# Fitting a nanobody to a Rhodococcus YbaB/EbfC protein

How can a binder grip a surface where charged side chains, nonpolar patches and exposed backbone lie side by side? Covering a polar group costs it its water, so the binder must supply a partner while still fitting the nonpolar surface nearby. The target here is a YbaB/EbfC DNA-binding family protein from Rhodococcus, and the binder is a nanobody. All structures and changes in binding below come from computation, not experiment.

Target sequence: MDTNQTIPVTATAQNAAGTIRVRATDEGLPIDLRIDPRELRFGAAQLAEAIVALNRRAALEAAILRREQLSAQGVHSDVLDRMGMPTRDDLPDLEHDEGGHGTHPTWMHRPL

Starting nanobody: EVQLVESGGGLVQAGGSLRLSCVASGITISGSKMAWYRQPPGNERDWVATINGKGTFYADSVKGRFTVSRDNAKNTLYLQMNSLEPEDTATYYCWDITNFIWGQGTLVTVSS

Folding the sequences together gives this model.
Amino acid sequence: MDTNQTIPVTATAQNAAGTIRVRATDEGLPIDLRIDPRELRFGAAQLAEAIVALNRRAALEAAILRREQLSAQGVHSDVLDRMGMPTRDDLPDLEHDEGGHGTHPTWMHRPL
Amino acid sequence: EVQLVESGGGLVQAGGSLRLSCVASGITISGSKMAWYRQPPGNERDWVATINGKGTFYADSVKGRFTVSRDNAKNTLYLQMNSLEPEDTATYYCWDITNFIWGQGTLVTVSS
């Protein structure tokens, strides 16, 4: 009802080294950024690309949480799917072959 | 580098038609999950239409009047808007759901 009084759904993402961390809203707004000074050695362009990529990951995770919030409020999954709300199946997660390869879910690299 | 750019908005009289375009650069949208949202003045973004691997889907308020489509050769998503009503006045955004990329928006104003 009153969106200005509601705390937005947020999530974080970080690079493998944990030296860059971004928090974003479910609408994609970055609200916190932490950079270990070591990252400043790699040049501005590389750092900017990393930050943008992490923000997209954080925003995707926040949007999944928002979907779960809406589902808990009674919104049917068919409605959420049609609106394009992502699910936990959209996360890079379940690589059960134990190979440990950094595979991404197909949707991250290719259109449906 | 990676972006979606909407165009085709403008002022139109009620009952008229417009076609919005969303041109992607830096990514390929062929087969991707894509959506159109709109934000009426002073209101939150509302879902309009989705195109994915299962087909096309529309909000009830636009069903039968709007058509979402894509042209893979031009890497462009379209929204054909017919029988426009003043309630359709909004900034229209395209969204690549998988990559969490929003366009900048294009304003549509429907006068009575």

Numbering runs sequentially along each chain, not by an antibody scheme.

At the start, binder K33 in CDR1 forms a salt bridge with target D90. Framework Y37 hydrogen-bonds to the backbone of target M83. Framework W47 and CDR2's T50 do the same with target R82, while binder W47 and F57 pack against that loop's approach, both touching R82. In CDR3, I97 rests on target G84, I101 on target R56, and F100 on target E27, G28, A59 and L60.

Each candidate edits the current lead, initially this design. Edits always name binder residues.

## Candidate 1

Problem. What does S32E+F100L, spanning CDR1 and CDR3, do?

Solution. The candidate ranks lower and has no reliable pose. Binder S32 has no steady contact to lose, whereas F100 covers target E27, G28, A59 and L60. Leucine may cover that patch less well, but the new charge could also be responsible.

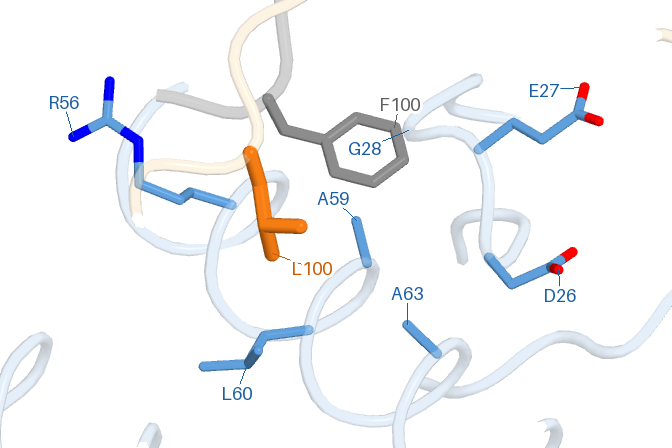
F100L near target E27, G28, A59 and L60, with the old side chain gray, the new one orange and target residues blue. Dashes in these pictures mark polar contacts in a single prediction; a bond that most other predictions lack is treated as absent in the text.

## Candidate 2

Problem. How does T50R in CDR2 fare?

Solution. Predicted binding is reduced, and the binder's placement becomes uncertain. Threonine hydrogen-bonds to the backbone of target R82. Arginine is probably too long to reproduce that bond, and it brings positive charge toward another arginine.

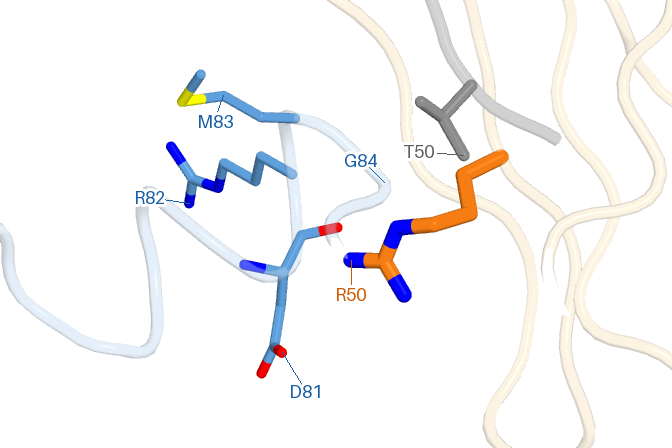
T50R beside target D81, R82, M83 and G84.

## Candidate 3

Problem. What follows from G31Q in CDR1?

Solution. Predicted binding is essentially unchanged. Neither glycine nor glutamine touches the target steadily, so the added amide appears to find no partner.

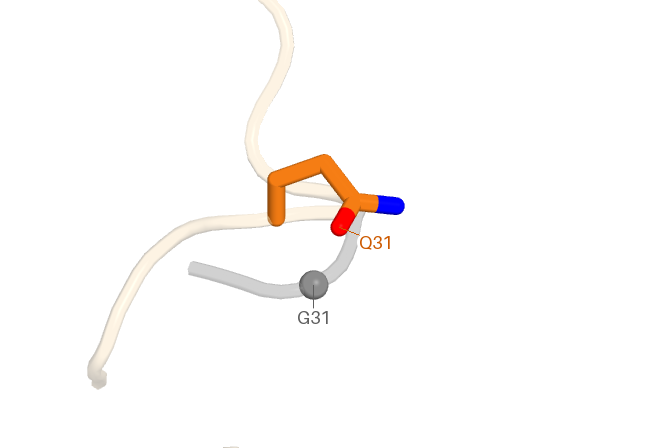
G31Q, with the old binder laid onto the new pose and no target residue close enough to draw.

## Candidate 4

Problem. Does G53S in CDR2 matter?

Solution. It ranks about level with the current lead. The pose shifts, but serine, like glycine, makes no lasting target contact.

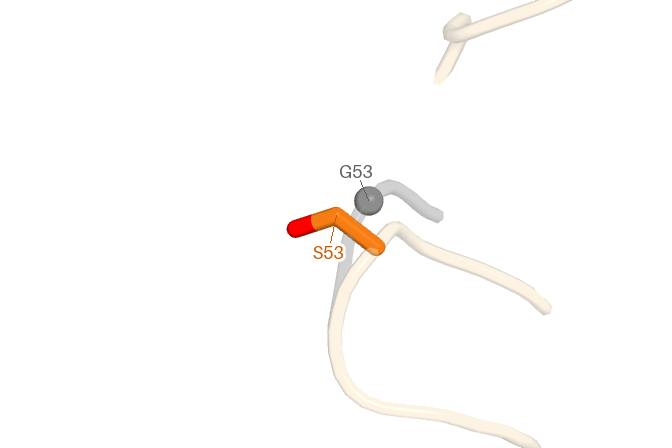
G53S, with no target residue close enough to draw.

## Candidate 5

Problem. What is the effect of F100Y in CDR3?

Solution. The candidate underperforms in silico, without a dependable pose. Tyrosine adds only a hydroxyl to the ring lying on target E27, G28, A59 and L60. That suggests little room for extra bulk or a buried polar group.

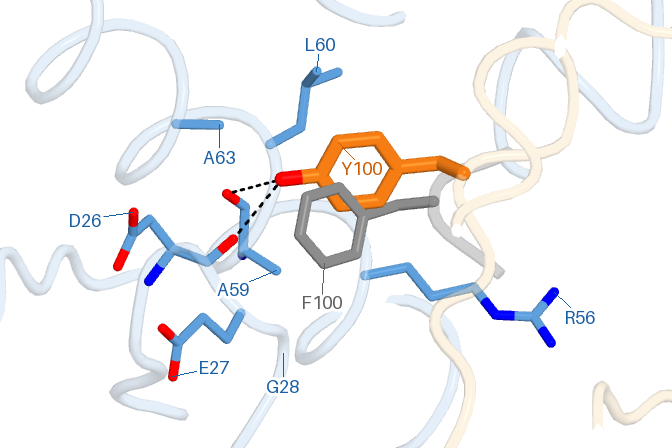
F100Y near target E27, G28, A59 and L60.

## Candidate 6

Problem. How does T98D in CDR3 compare?

Solution. Predicted affinity is lower, and no convincing pose emerges. Threonine has no steady contact here, so a lost interaction is not the explanation. The new carboxylate may be unwelcome near an acidic target residue such as D90.

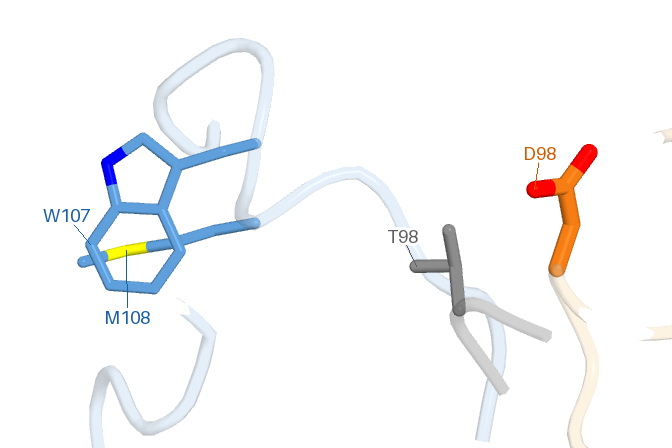
T98D near target W107 and M108.

## Candidate 7

Problem. What happens with G31Y in CDR1?

Solution. The modelled interface deteriorates and the pose becomes doubtful. Binder G31 has no steady contact, so contacts cannot explain this. Since glutamine is tolerated, the rigid ring is a likelier obstacle than the loss of glycine.

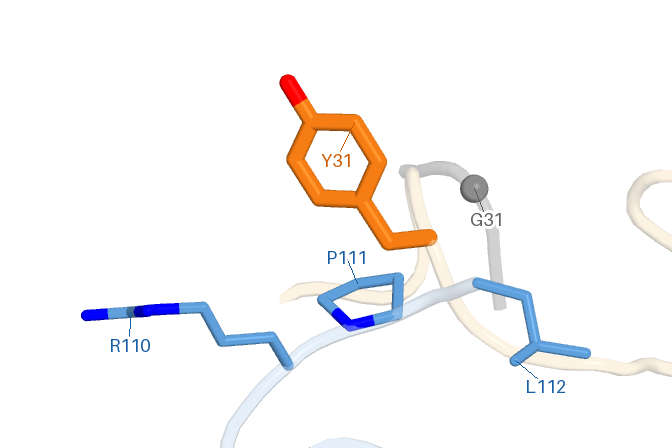
G31Y laid onto the earlier design's pose, near target R110, P111 and L112.

## Candidate 8

Problem. What does S32M in CDR1 change?

Solution. Predicted affinity stays about the same. Neither serine nor methionine engages the target consistently, so the longer nonpolar chain seems to add no useful packing.

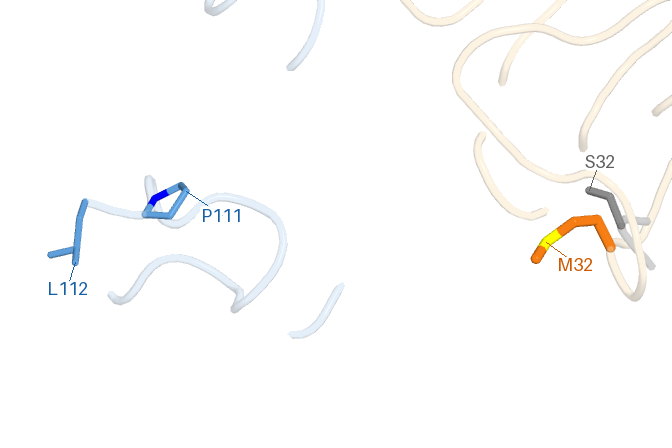
S32M near target P111 and L112.

## Candidate 9

Problem. How does the CDR1 pair S30T+K33I perform?

Solution. It ranks lower, with no trustworthy pose. Binder S30 has no steady contact, but K33 pairs with target D90, which isoleucine cannot do. Losing that salt bridge is the likely cause, although neither edit is tested alone.

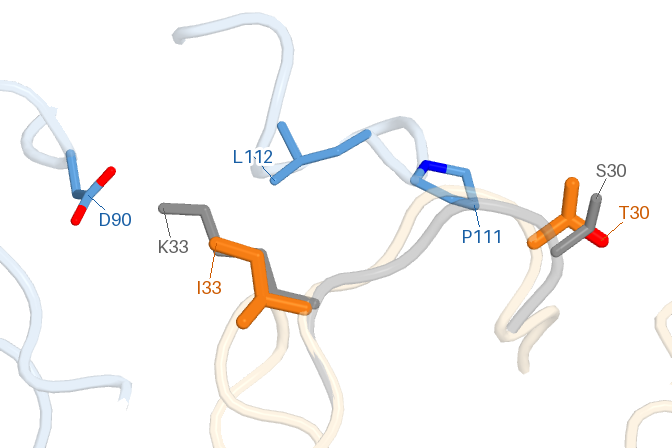
S30T+K33I laid onto the earlier design's pose, near target D90, P111 and L112.

## Candidate 10

Problem. What comes of T98V in CDR3?

Solution. Predicted binding is improved, and this becomes the current lead. Valine swaps threonine's hydroxyl for a methyl group. The pose shifts, and a position with no steady contact now packs against target D90. Together with T98D, this suggests that the spot prefers nonpolar surface to polar or acidic groups.

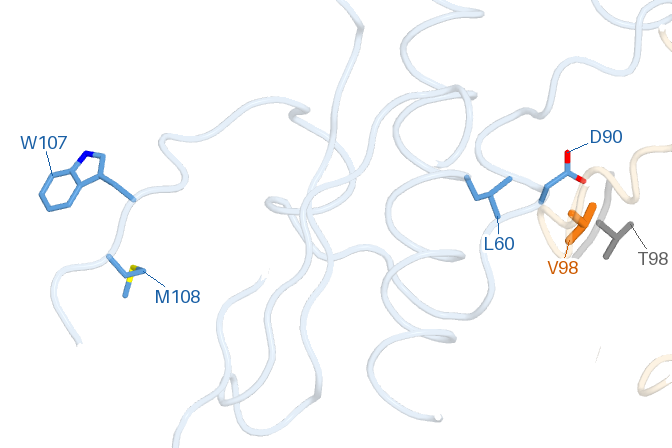
T98V near target L60, D90, W107 and M108.

## Candidate 11

Problem. What is the result of F100L+I101T in CDR3?

Solution. Predicted affinity is far lower, and the binder cannot be placed reliably. In the current lead, F100 covers target E27, G28, R56, A59 and L60, and I101 also leans on R56. Both replacements are smaller and probably thin this packing, but their shares cannot be separated.

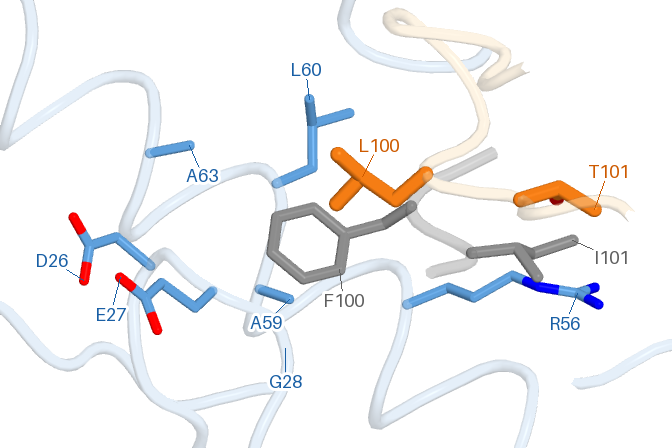
F100L+I101T near target E27, G28, R56, A59 and L60.

## Candidate 12

Problem. How does K33R+N52S, spanning CDR1 and CDR2, fare?

Solution. It outperforms the current lead in silico, and both edits carry forward. Arginine keeps the salt bridge to target D90 but packs on target G84, whereas lysine packs on D90 itself. Binder N52 only grazes target D81, and serine makes no steady contact.

Elsewhere, binder T50 gains packing and a backbone hydrogen bond with target M83, while binder Y37 and W47 lose their backbone hydrogen bonds. Arginine's reach and broad charged tip may help, but the gain belongs to the pair.

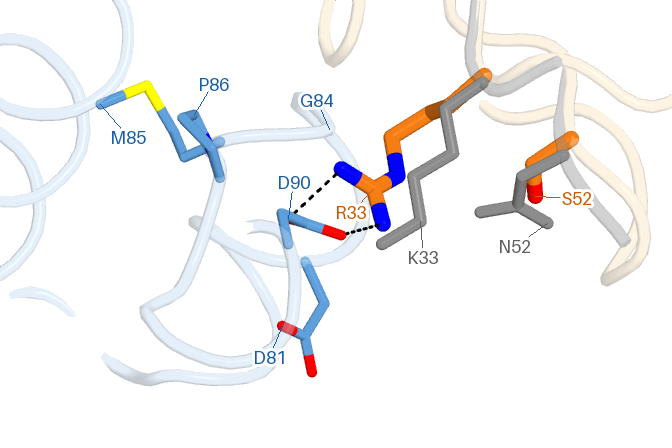
K33R+N52S near target D81, G84, M85, P86 and D90.

## Candidate 13

Problem. What does F100E in CDR3 do?

Solution. Predicted binding is sharply reduced, leaving no credible pose. Glutamate gives up the ring's broad packing and would put negative charge near target A59, L60 and the acidic E27. Nearby target R56 apparently cannot compensate.

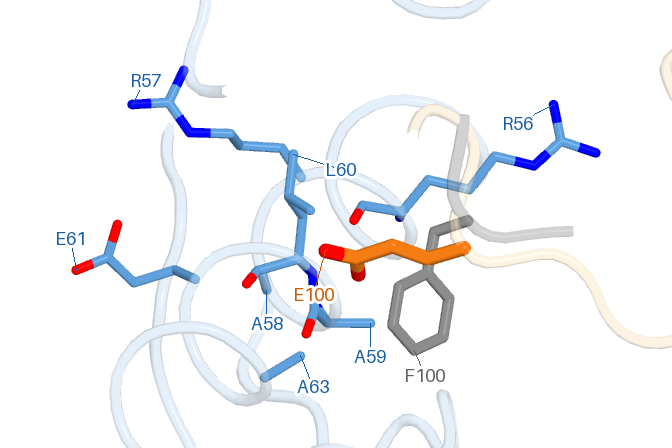
F100E laid onto the earlier design's pose, near target R56, A59, L60 and E61.

## Candidate 14

Problem. How does F100W in CDR3 compare?

Solution. The candidate ranks far lower, and its pose is unresolved. Tryptophan is aromatic too, but probably too large for the space among target E27, G28, R56, A59 and L60. With the other replacements here, this points to a need for both the shape and the nonpolar character of phenylalanine.

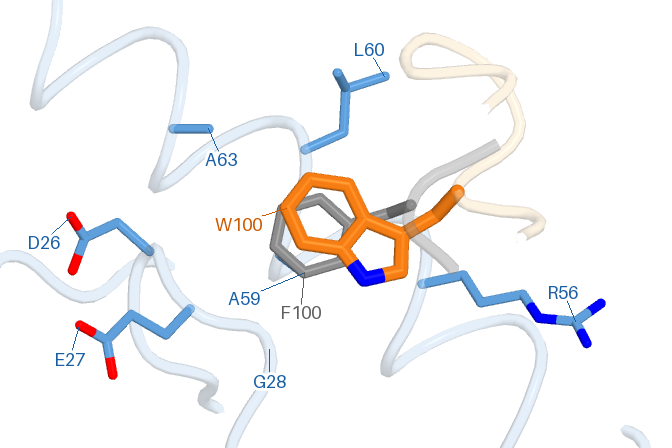
F100W near target E27, G28, R56, A59 and L60.

## Candidate 15

Problem. What is the effect of N99R in CDR3?

Solution. Predicted affinity is higher, so this becomes the current lead. Asparagine and arginine both merely brush target R56, and the contacts do not explain the gain. Longer-range attraction to acidic target residues is one possibility.

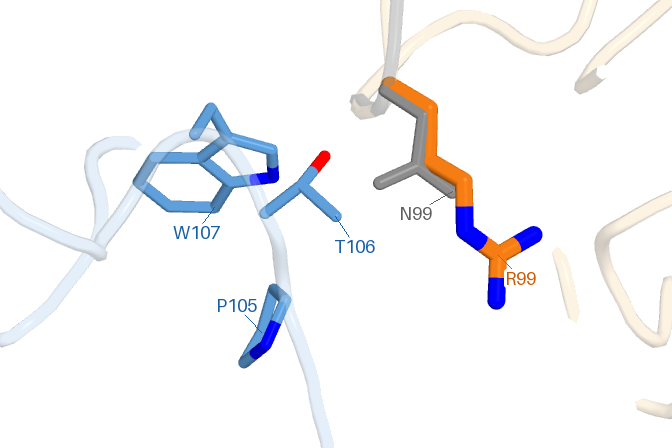
N99R near target P105, T106 and W107.

## Candidate 16

Problem. What happens with I97Y in CDR3?

Solution. The modelled interface deteriorates severely, with no dependable pose remaining. Isoleucine sits against target G84 and P86, close to the loop's backbone. Tyrosine's long, rigid ring probably cannot fit there.

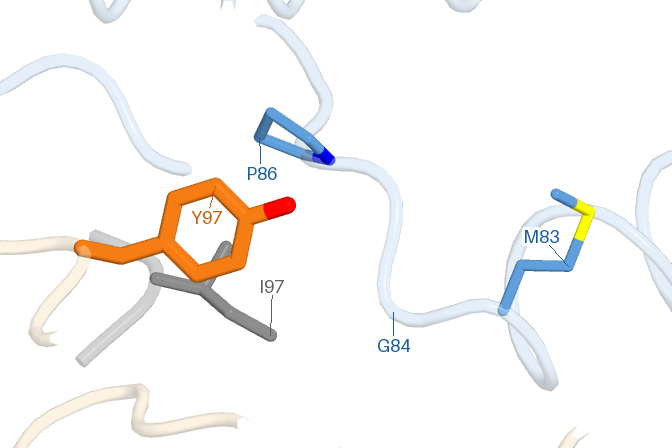
I97Y beside target M83, G84 and P86.

## What this target wants

The best design is candidate 15, carrying K33R+N52S+T98V+N99R. It ranks far higher than the start, and its predicted interface is moderately confident.

Final nanobody: EVQLVESGGGLVQAGGSLRLSCVASGITISGSRMAWYRQPPGNERDWVATISGKGTFYADSVKGRFTVSRDNAKNTLYLQMNSLEPEDTATYYCWDIVRFIWGQGTLVTVSS

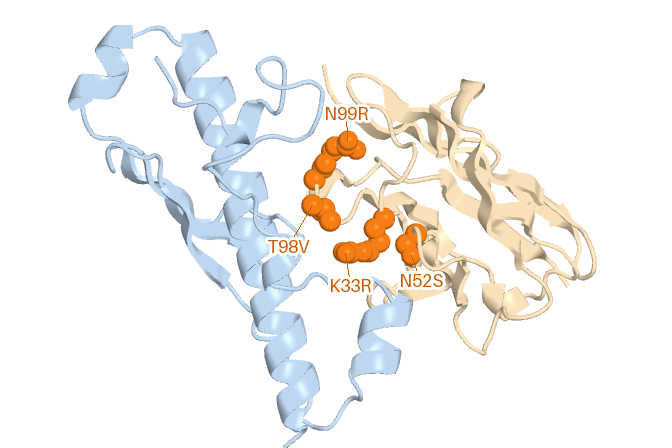
The whole final complex, with the target pale blue, the binder pale orange and side chains that differ from the start as orange spheres.

The predictions favor a nonpolar CDR3 face. Phenylalanine at binder position 100 covers target E27, G28, R56, A59 and L60, with I101 also against R56. Compact, branched side chains suit position 97, against target G84 and P86, and position 98, against target D90.

They also favor a positive side chain at binder position 33, where the final arginine pairs with target D90 and hydrogen-bonds to the backbone of G84. Small, polar T50 bonds to the backbone of target R82 and M83, supported by aromatic packing from binder W47 and F57. Arginine is favored at position 99, for unclear reasons.

The predictions argue against replacing binder F100, enlarging positions 50 or 97, placing an acid at 98 or tyrosine at 31, and probably removing the charge at 33. The other single edits at binder positions 31, 32 and 53 make no steady contact and offer no predicted gain.